# Reshaping a nanobody's interface with a bacterial EIIB protein

The starting design was a 123-residue nanobody set against a bacterial PTS EIIB type-2 domain-containing protein. All structures and binding outcomes here were computed, and none was measured.

Target sequence: MTKKILIVCGNGLGSSFMVEMNIKKVLAEMGLEMEVSHTDLTSAKGEVADLYIGDKSIVENLEDGKKNIQGLVNMMSKKDLQTAIEKGFDL

Starting nanobody: DVQLVESGGGLVQPGGSLRLSCAASGFTFPIEIMSWFRQAPGKEREFIGAIFVDTGITYYADSEKGRFTISRDNSKNTLYLQMNSLRPEDTAVYYCAALQTDPENEYFWVLYWGQGTLVTVSS

Folding the sequences together gives this model.
């Protein structure tokens, strides 16, 4: 079963695709195969994923005690993205 | 200096075709991802698609209608966008972007943008 990462964005759909490409690059470098997609905060509340990643100030609004959430300060940081994926999937 | 220069824009009639180019120069580290975006008047910048330089694998936005094709010439470090069956709503400034590992900090990416090339689709 392929794991799913959902990128949660607050505003601006163009930058969401760049973050998606960044995560896909990190996954490839880690040798992992996962489904990656992006959505806005409102849609994310009702969408099922194995890991919710995004700007910390945005994704903290998804906290419900059940969702697997990793909030980041800088989505252009390779190390922070890799760490979030490692923590989110207990790797 | 790092530079991305788009070319090939212009005025074209509906149903026509254009091929855009983006020449990359001044990069001392390998470019990891190259991509095309566009921005129509009064709208946010819209992702069209990307190519992973090391594998040649391409990705397109879900809204892409199959009329656009991304390719790259590794020997010239040049990205292309082939646009077919153009429509007035394709009128926009088209931007090239490149993602590279920051030469000064290997833990970060840096995103570079070109200055854009205008495509106008009108009768």
């Amino acid at each position: 079963m392929t794991k799913k990462i959902l990128i949660v964005c607050g505003n601006g759909l163009g930058s969401s695709f760049m973050v998606e490409m960044n995560i896909k690059k990190v996954l490839a470098e880690m040798g992992l195969e996962m489904e990656v997609s992006h959505t806005d905060l409102t849609s994310a509340k009702g969408e099922v994923a194995d890991l919710y990643i995004g700007d910390k100030s945005i994704v903290e609004n998804l906290e419900d005690g059940k969702k697997n959430i990793q909030g980041l300060v800088n989505m252009m940081s390779k190390k922070d993205l890799q760490t979030a994926i490692e923590k989110g999937f207990d790797l | 200096d790092v530079q991305l220069v788009e070319s090939g824009g212009g005025l074209v009639q509906p149903g026509g075709s254009l091929r855009l180019s983006c020449a990359a120069s001044g990069f001392t580290f390998p470019i990891e991802i190259m991509s095309w975006f566009r921005q129509a008047p009064g709208k946010e910048r819209e992702f069209i698609g990307a190519i992973f330089v090391d594998t040649g694998i391409t990705y397109y936005a879900d809204s892409e209608k199959g009329r656009f094709t991304i390719s790259r010439d590794n020997s010239k470090n040049t990205l292309y966008l082939q646009m077919n069956s153009l429509r007035p709503e394709d009128t926009a400034v088209y931007y090239c972007a490149a993602l590279q590992t920051d030469p000064e900090n290997e833990y970060f990416w840096v995103l570079y943008w070109g200055q854009g090339t205008l495509v106008t689709v009108s009768s």

Residues are numbered sequentially along each chain, not by an antibody scheme. The nanobody's Ile33, Ala50, Phe52 and Tyr59 gathered around Met21 on a target helix, while its framework residues Phe37 and Phe47 covered target Met18 and Phe17. Binder Asp54 and Glu32 formed salt bridges with target Lys25 and Lys78, respectively. From CDR3, Trp109 reached between that helix and the target segment around Met76.

Each mutant was built on and compared with the template, meaning the best design so far.

## Around the methionine-bearing helix

For binding to the target, I33L+F52M was predicted to be harmful. Binder Ile33 and Phe52 had both rested on target Met21, with Phe52 also reaching Lys24 and Lys25. The mutant could not be placed reliably on the target, and neither substitution could be blamed alone.

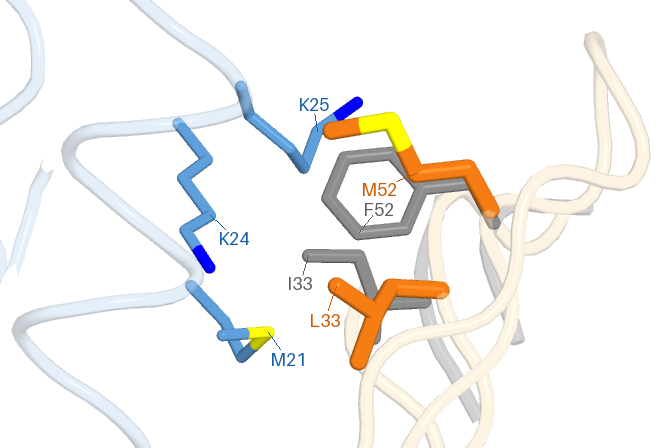
I33L+F52M beside target Met21, Lys24 and Lys25, with old side chains in gray, new ones in orange and target residues in blue. In every panel, a dashed line is a polar contact in that particular model; a bond that most other predictions lack is treated as absent in the text.

Following V110T, the nanobody was expected to bind about as tightly as the template. Neither valine nor its polar counterpart threonine made lasting contact from this CDR3 position. Although binder Phe37 picked up target Gly14, the substitution was not kept.

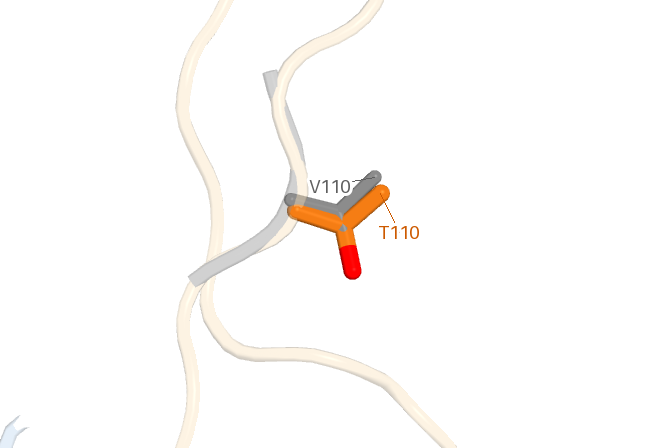
V110T, with no target residue close enough to be drawn.

When A50L was tried, modelled binding dropped. Binder Ala50 had set its methyl group against target Met21. Leucine may have been too bulky there, but the mutant gave no dependable structure in which to check.

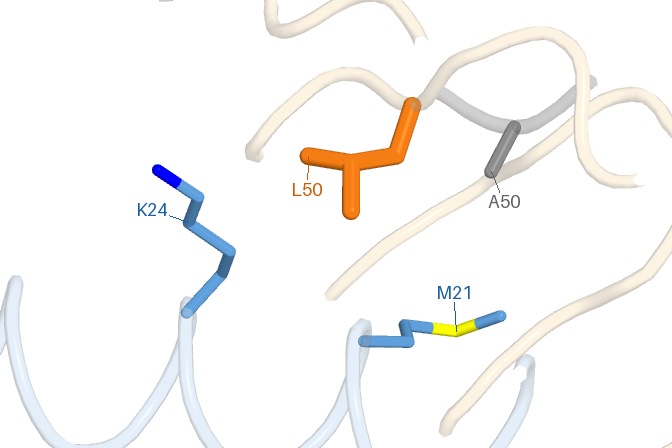
A50L beside target Met21 and Lys24.

With L99Q included, the nanobody was predicted to outbind the template by a wide margin. Leu99 in CDR3 had only grazed target Asn22 and Met76, whereas glutamine hydrogen-bonded to Asn22. Binder Ile33, Phe37 and Trp113 also gained packing on target Lys25, Gly14 and Met18, respectively. Giving the asparagine a polar partner probably helped seat the whole helix. This mutant became the template.

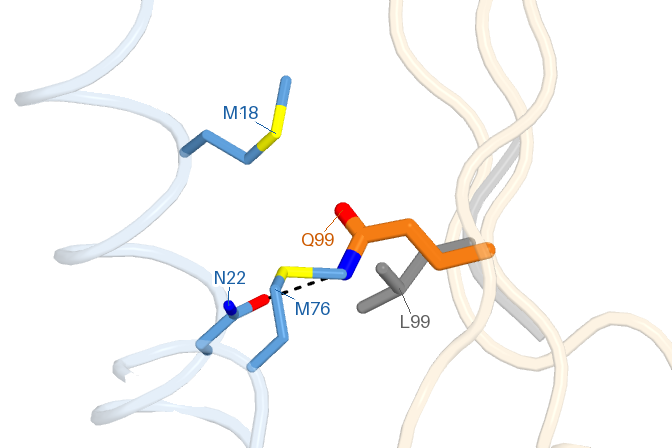
L99Q beside target Met18, Asn22 and Met76.

## Between the helix and the neighboring loop

For W109D, the prediction was greatly weakened binding. Binder Trp109 had touched target Asn22, Lys25, Val26, Met76, Lys78 and Leu81, and shared a backbone hydrogen bond with Met76. Aspartate retained only packing on Met76, and neighboring binder Phe108 let go of target Asn74 and Ser77. A short, charged side chain seemed a poor substitute for the broad indole ring.

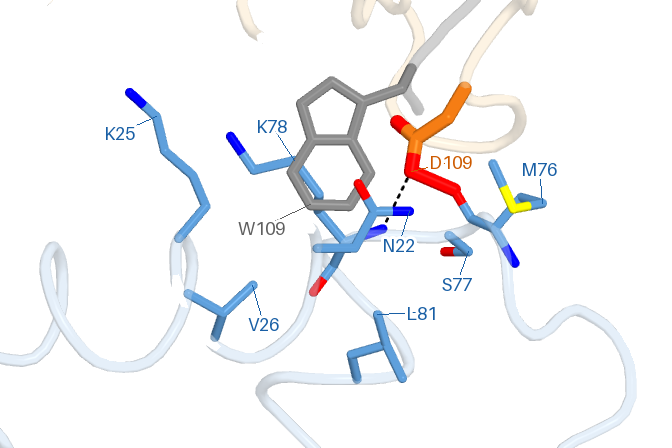
W109D among target Asn22, Lys25, Val26, Met76, Lys78 and Leu81.

A50V was harmful to predicted binding. Valine still lay against target Met21, but binder Phe37 lost target Gly14 and binder Trp109 lost target Leu81. Together with the leucine result, this suggested that even modest extra bulk at position 50 disturbed the fit elsewhere.

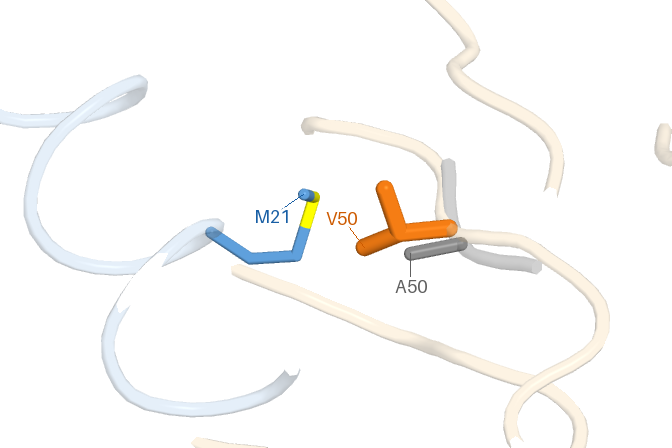
A50V beside target Met21.

After E32D+F52Y, the nanobody was expected to bind less tightly. Binder Asp32 leaned on target Lys25 but lacked glutamate's salt bridge to Lys78. Binder Tyr52 traded phenylalanine's contacts with target Lys24 and Lys25 for packing on Met21 and a hydrogen bond to its backbone. The packing gained elsewhere with L99Q also vanished. A new hydrogen bond evidently did not guarantee a better interface, though this pair could not show which substitution was responsible.

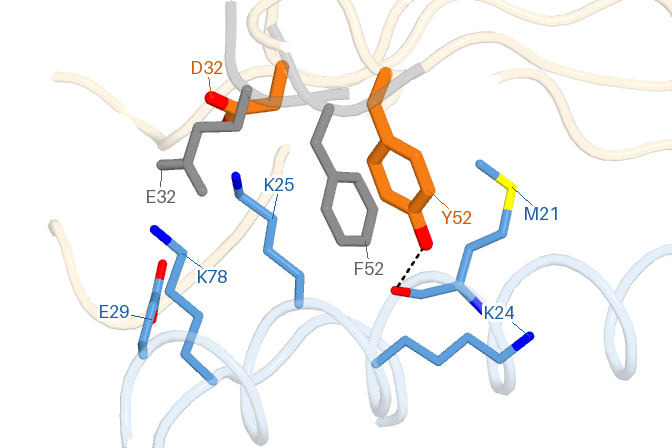
E32D+F52Y beside target Met21, Lys24, Lys25, Glu29 and Lys78.

Trying Q100A+F108E raised modelled binding. Binder position 100 had no persistent target contact before or after. At 108, phenylalanine had rested on target Asn74 and Ser77, and glutamate kept Ser77 while hydrogen-bonding to Asn74. A polar side chain plausibly suited this polar loop, but the benefit could not be assigned to either substitution. Both entered the template, even though binder Thr101 lost its hydrogen bond to target Lys78.

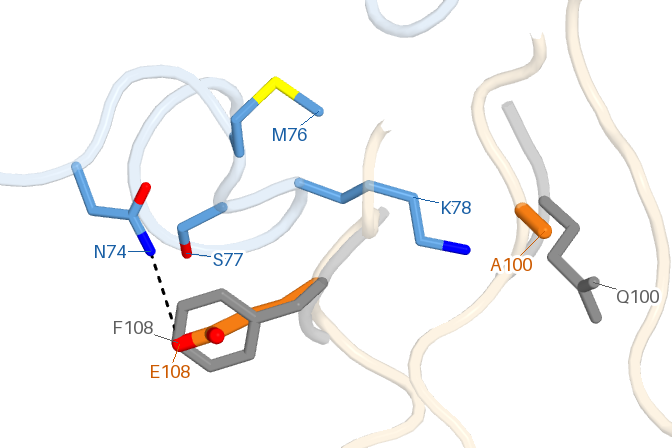
Q100A+F108E beside target Asn74, Met76, Ser77 and Lys78.

## Along the target's lysines

With F52W in place, the nanobody was predicted to underperform the template. Binder Phe52 had lain across target Lys24 and Lys25, whereas tryptophan met Met21 and Lys24. Binder Ile33, Tyr59 and Trp113 lost their respective contacts with target Lys25, Lys24 and Met18, suggesting that the larger ring unsettled packing along the helix.

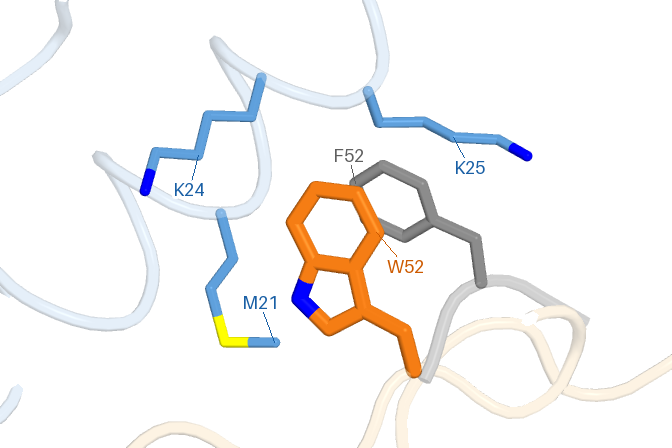
F52W beside target Met21, Lys24 and Lys25.

The computed verdict on E106P+Y107W was essentially unchanged binding. Binder position 106 only brushed target Lys78 as either residue. Tryptophan at 107 kept tyrosine's packing on target Lys79 and backbone hydrogen bond with Lys78, adding another with Lys79. Such main-chain bonds need no particular side chain, which may explain the tolerance. The pair was not carried forward.

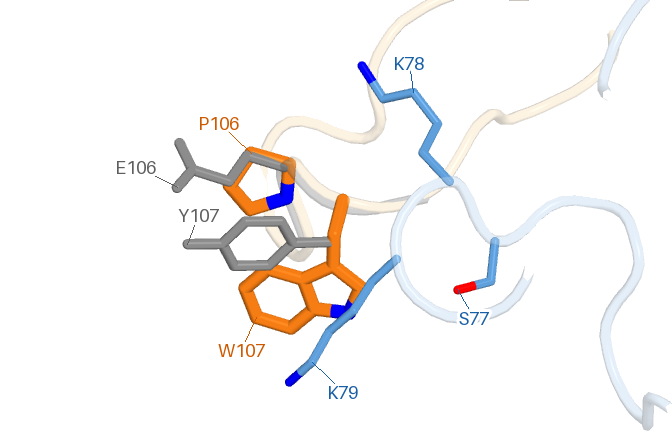
E106P+Y107W beside target Ser77, Lys78 and Lys79.

On its own, E32D was predicted to benefit binding. Binder Glu32 had paired with target Lys78 but also sat near the negatively charged target Glu29. Aspartate, one methylene shorter, kept the salt bridge without that close approach and packed on Lys25, so reduced repulsion was a likely contributor. Binder Thr101 also regained its hydrogen bond to target Lys78. Asp32 joined the template. This cast suspicion on F52Y in the earlier pair, although the template had changed in between.

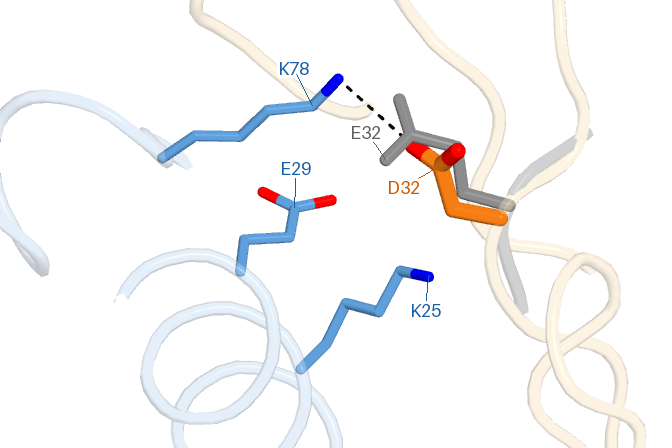
E32D beside target Lys25, Glu29 and Lys78.

## Across the face of the helix

Following Q99G, the nanobody was expected to bind far less tightly. Binder Gln99 had packed against target Met18 and hydrogen-bonded to Asn22. Glycine had no side chain for either job and may also have loosened CDR3, though no trustworthy bound arrangement emerged to confirm this.

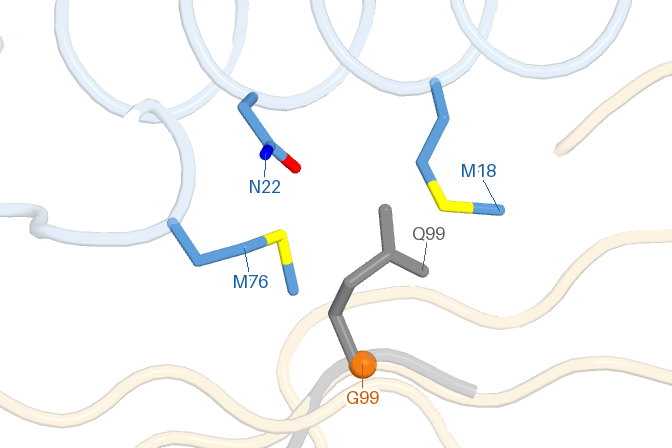
Q99G laid onto the template's pose, beside target Met18, Asn22 and Met76.

When Y59I was tried, computed binding fell. Binder Tyr59 had covered target Met21 and Lys24, but isoleucine contacted Phe17 instead. New interactions appeared, including a salt bridge from binder Asp32 to target Lys25, while binder Ile33, Phe37 and Trp113 each lost packing. The aromatic ring's reach apparently mattered more than hydrophobicity alone.

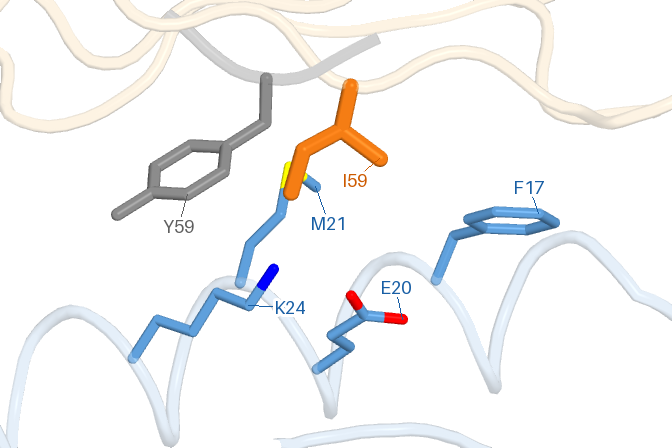
Y59I beside target Phe17, Glu20, Met21 and Lys24.

## CDR3 and CDR1 around target Lys78

Carrying E108R, the nanobody was predicted to track the template closely. In this template, binder Glu108 rested on target Ser77 and no longer hydrogen-bonded to Asn74. Arginine merely skimmed the same loop. Tolerance of a charge reversal argued that negative charge was not essential here, and Glu108 stayed.

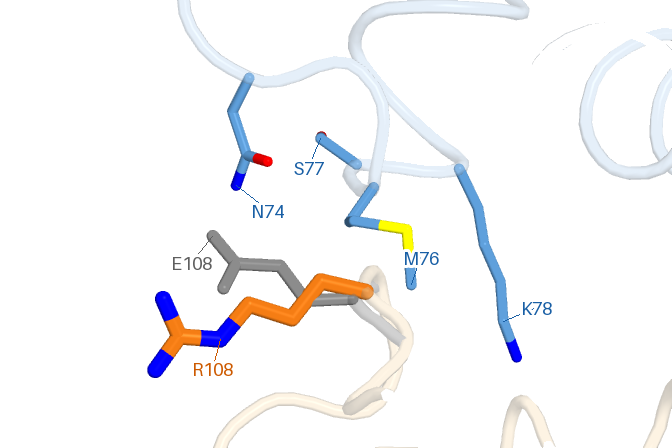
E108R beside target Asn74, Met76, Ser77 and Lys78.

For W109S, the prediction was weaker binding than the template's. Serine preserved the packing and backbone bond with target Met76 and added a hydrogen bond to Asn22, but gave up tryptophan's contacts with Lys25, Val26 and Lys78. As with aspartate, the missing ring probably drove the loss. Serine's neutrality and retained backbone bond may have softened it, though the two mutants had different templates.

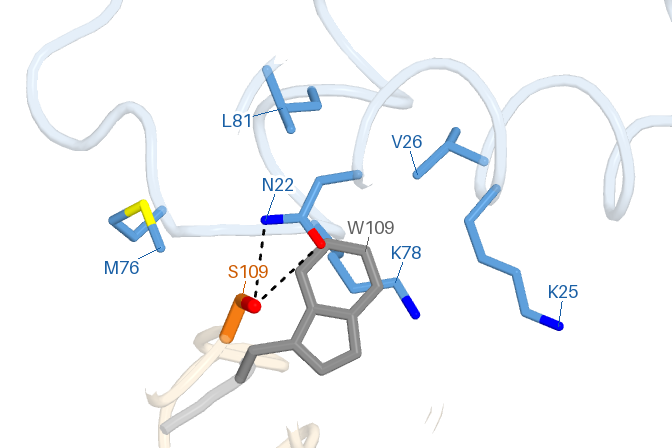
W109S among target Asn22, Lys25, Val26, Met76 and Lys78.

F52S was very harmful to predicted binding. Binder Phe52 had covered target Lys24 and Lys25, whereas serine held on to nothing, and the salt bridge between binder Asp32 and target Lys78 disappeared too. Lysines have long hydrocarbon stems beneath their charged tips, and these probably favored a flat, nonpolar partner of phenylalanine's size.

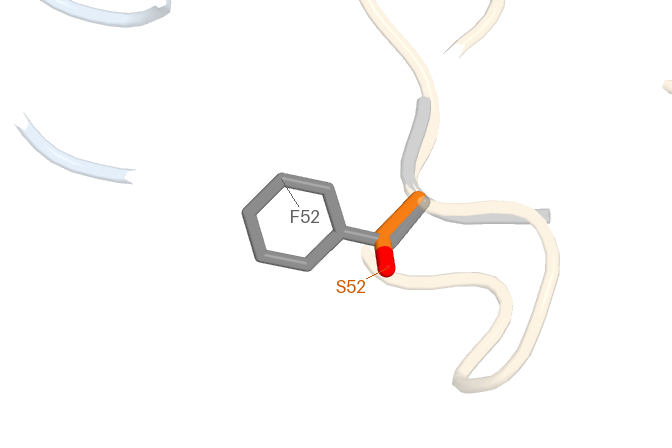
F52S with the template laid onto the mutant's pose, and no target residue close enough to be drawn.

After D32G, the nanobody was expected to bind less tightly. Binder Asp32 had packed on target Lys25 and paired with Lys78, while glycine made only glancing contact with Lys25. Avoiding target Glu29 thus seemed useful only if those favorable interactions survived.

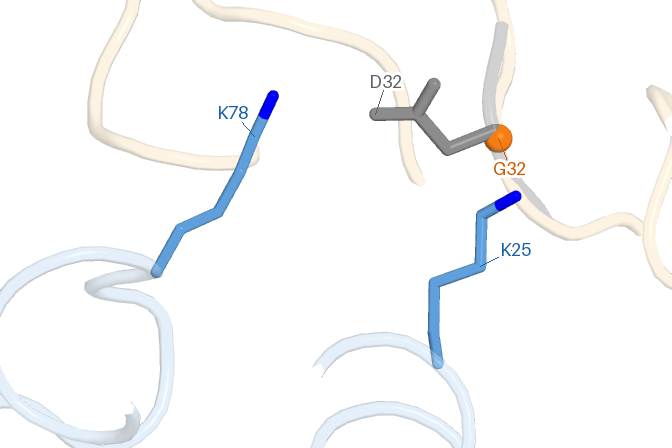
D32G beside target Lys25 and Lys78.

## The interface as a whole

The best design combined E32D+L99Q+Q100A+F108E. It was predicted to bind far better than the starting nanobody, with a confidently modelled interface.

Final nanobody: DVQLVESGGGLVQPGGSLRLSCAASGFTFPIDIMSWFRQAPGKEREFIGAIFVDTGITYYADSEKGRFTISRDNSKNTLYLQMNSLRPEDTAVYYCAAQATDPENEYEWVLYWGQGTLVTVSS

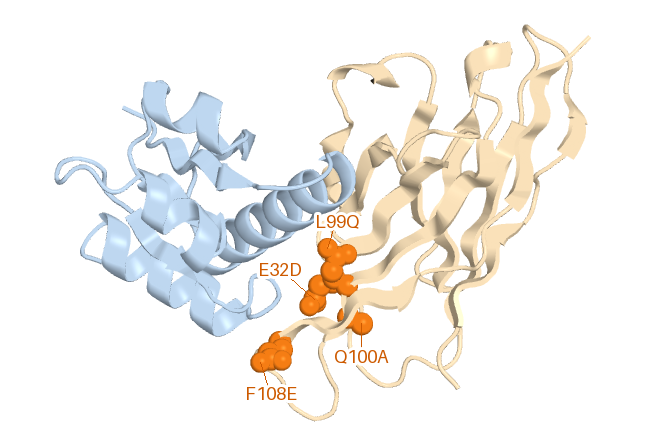
The whole final complex, with the target in pale blue, the nanobody in pale orange and side chains that differ from the start as orange spheres.

The predictions favored a binder that covered the target helix around Met18 and Met21 with closely fitting nonpolar groups and supplied polar partners at specific points. On the binder, that meant tryptophan at 109 to span helix and loop, phenylalanine at 52 against target Lys24 and Lys25, and tyrosine at 59 and a small alanine at 50 against target Met21. Glutamine at 99 suited target Asn22, and a short acid at 32 reached target Lys78 while staying clear of Glu29.

Binder positions 106, 107, 108 and 110 appeared more forgiving of the substitutions tried. The predictions argued against adding bulk at 50, enlarging the ring at 52, removing the aromatic side chains at 52, 59 or 109, and stripping 32 or 99 down to glycine.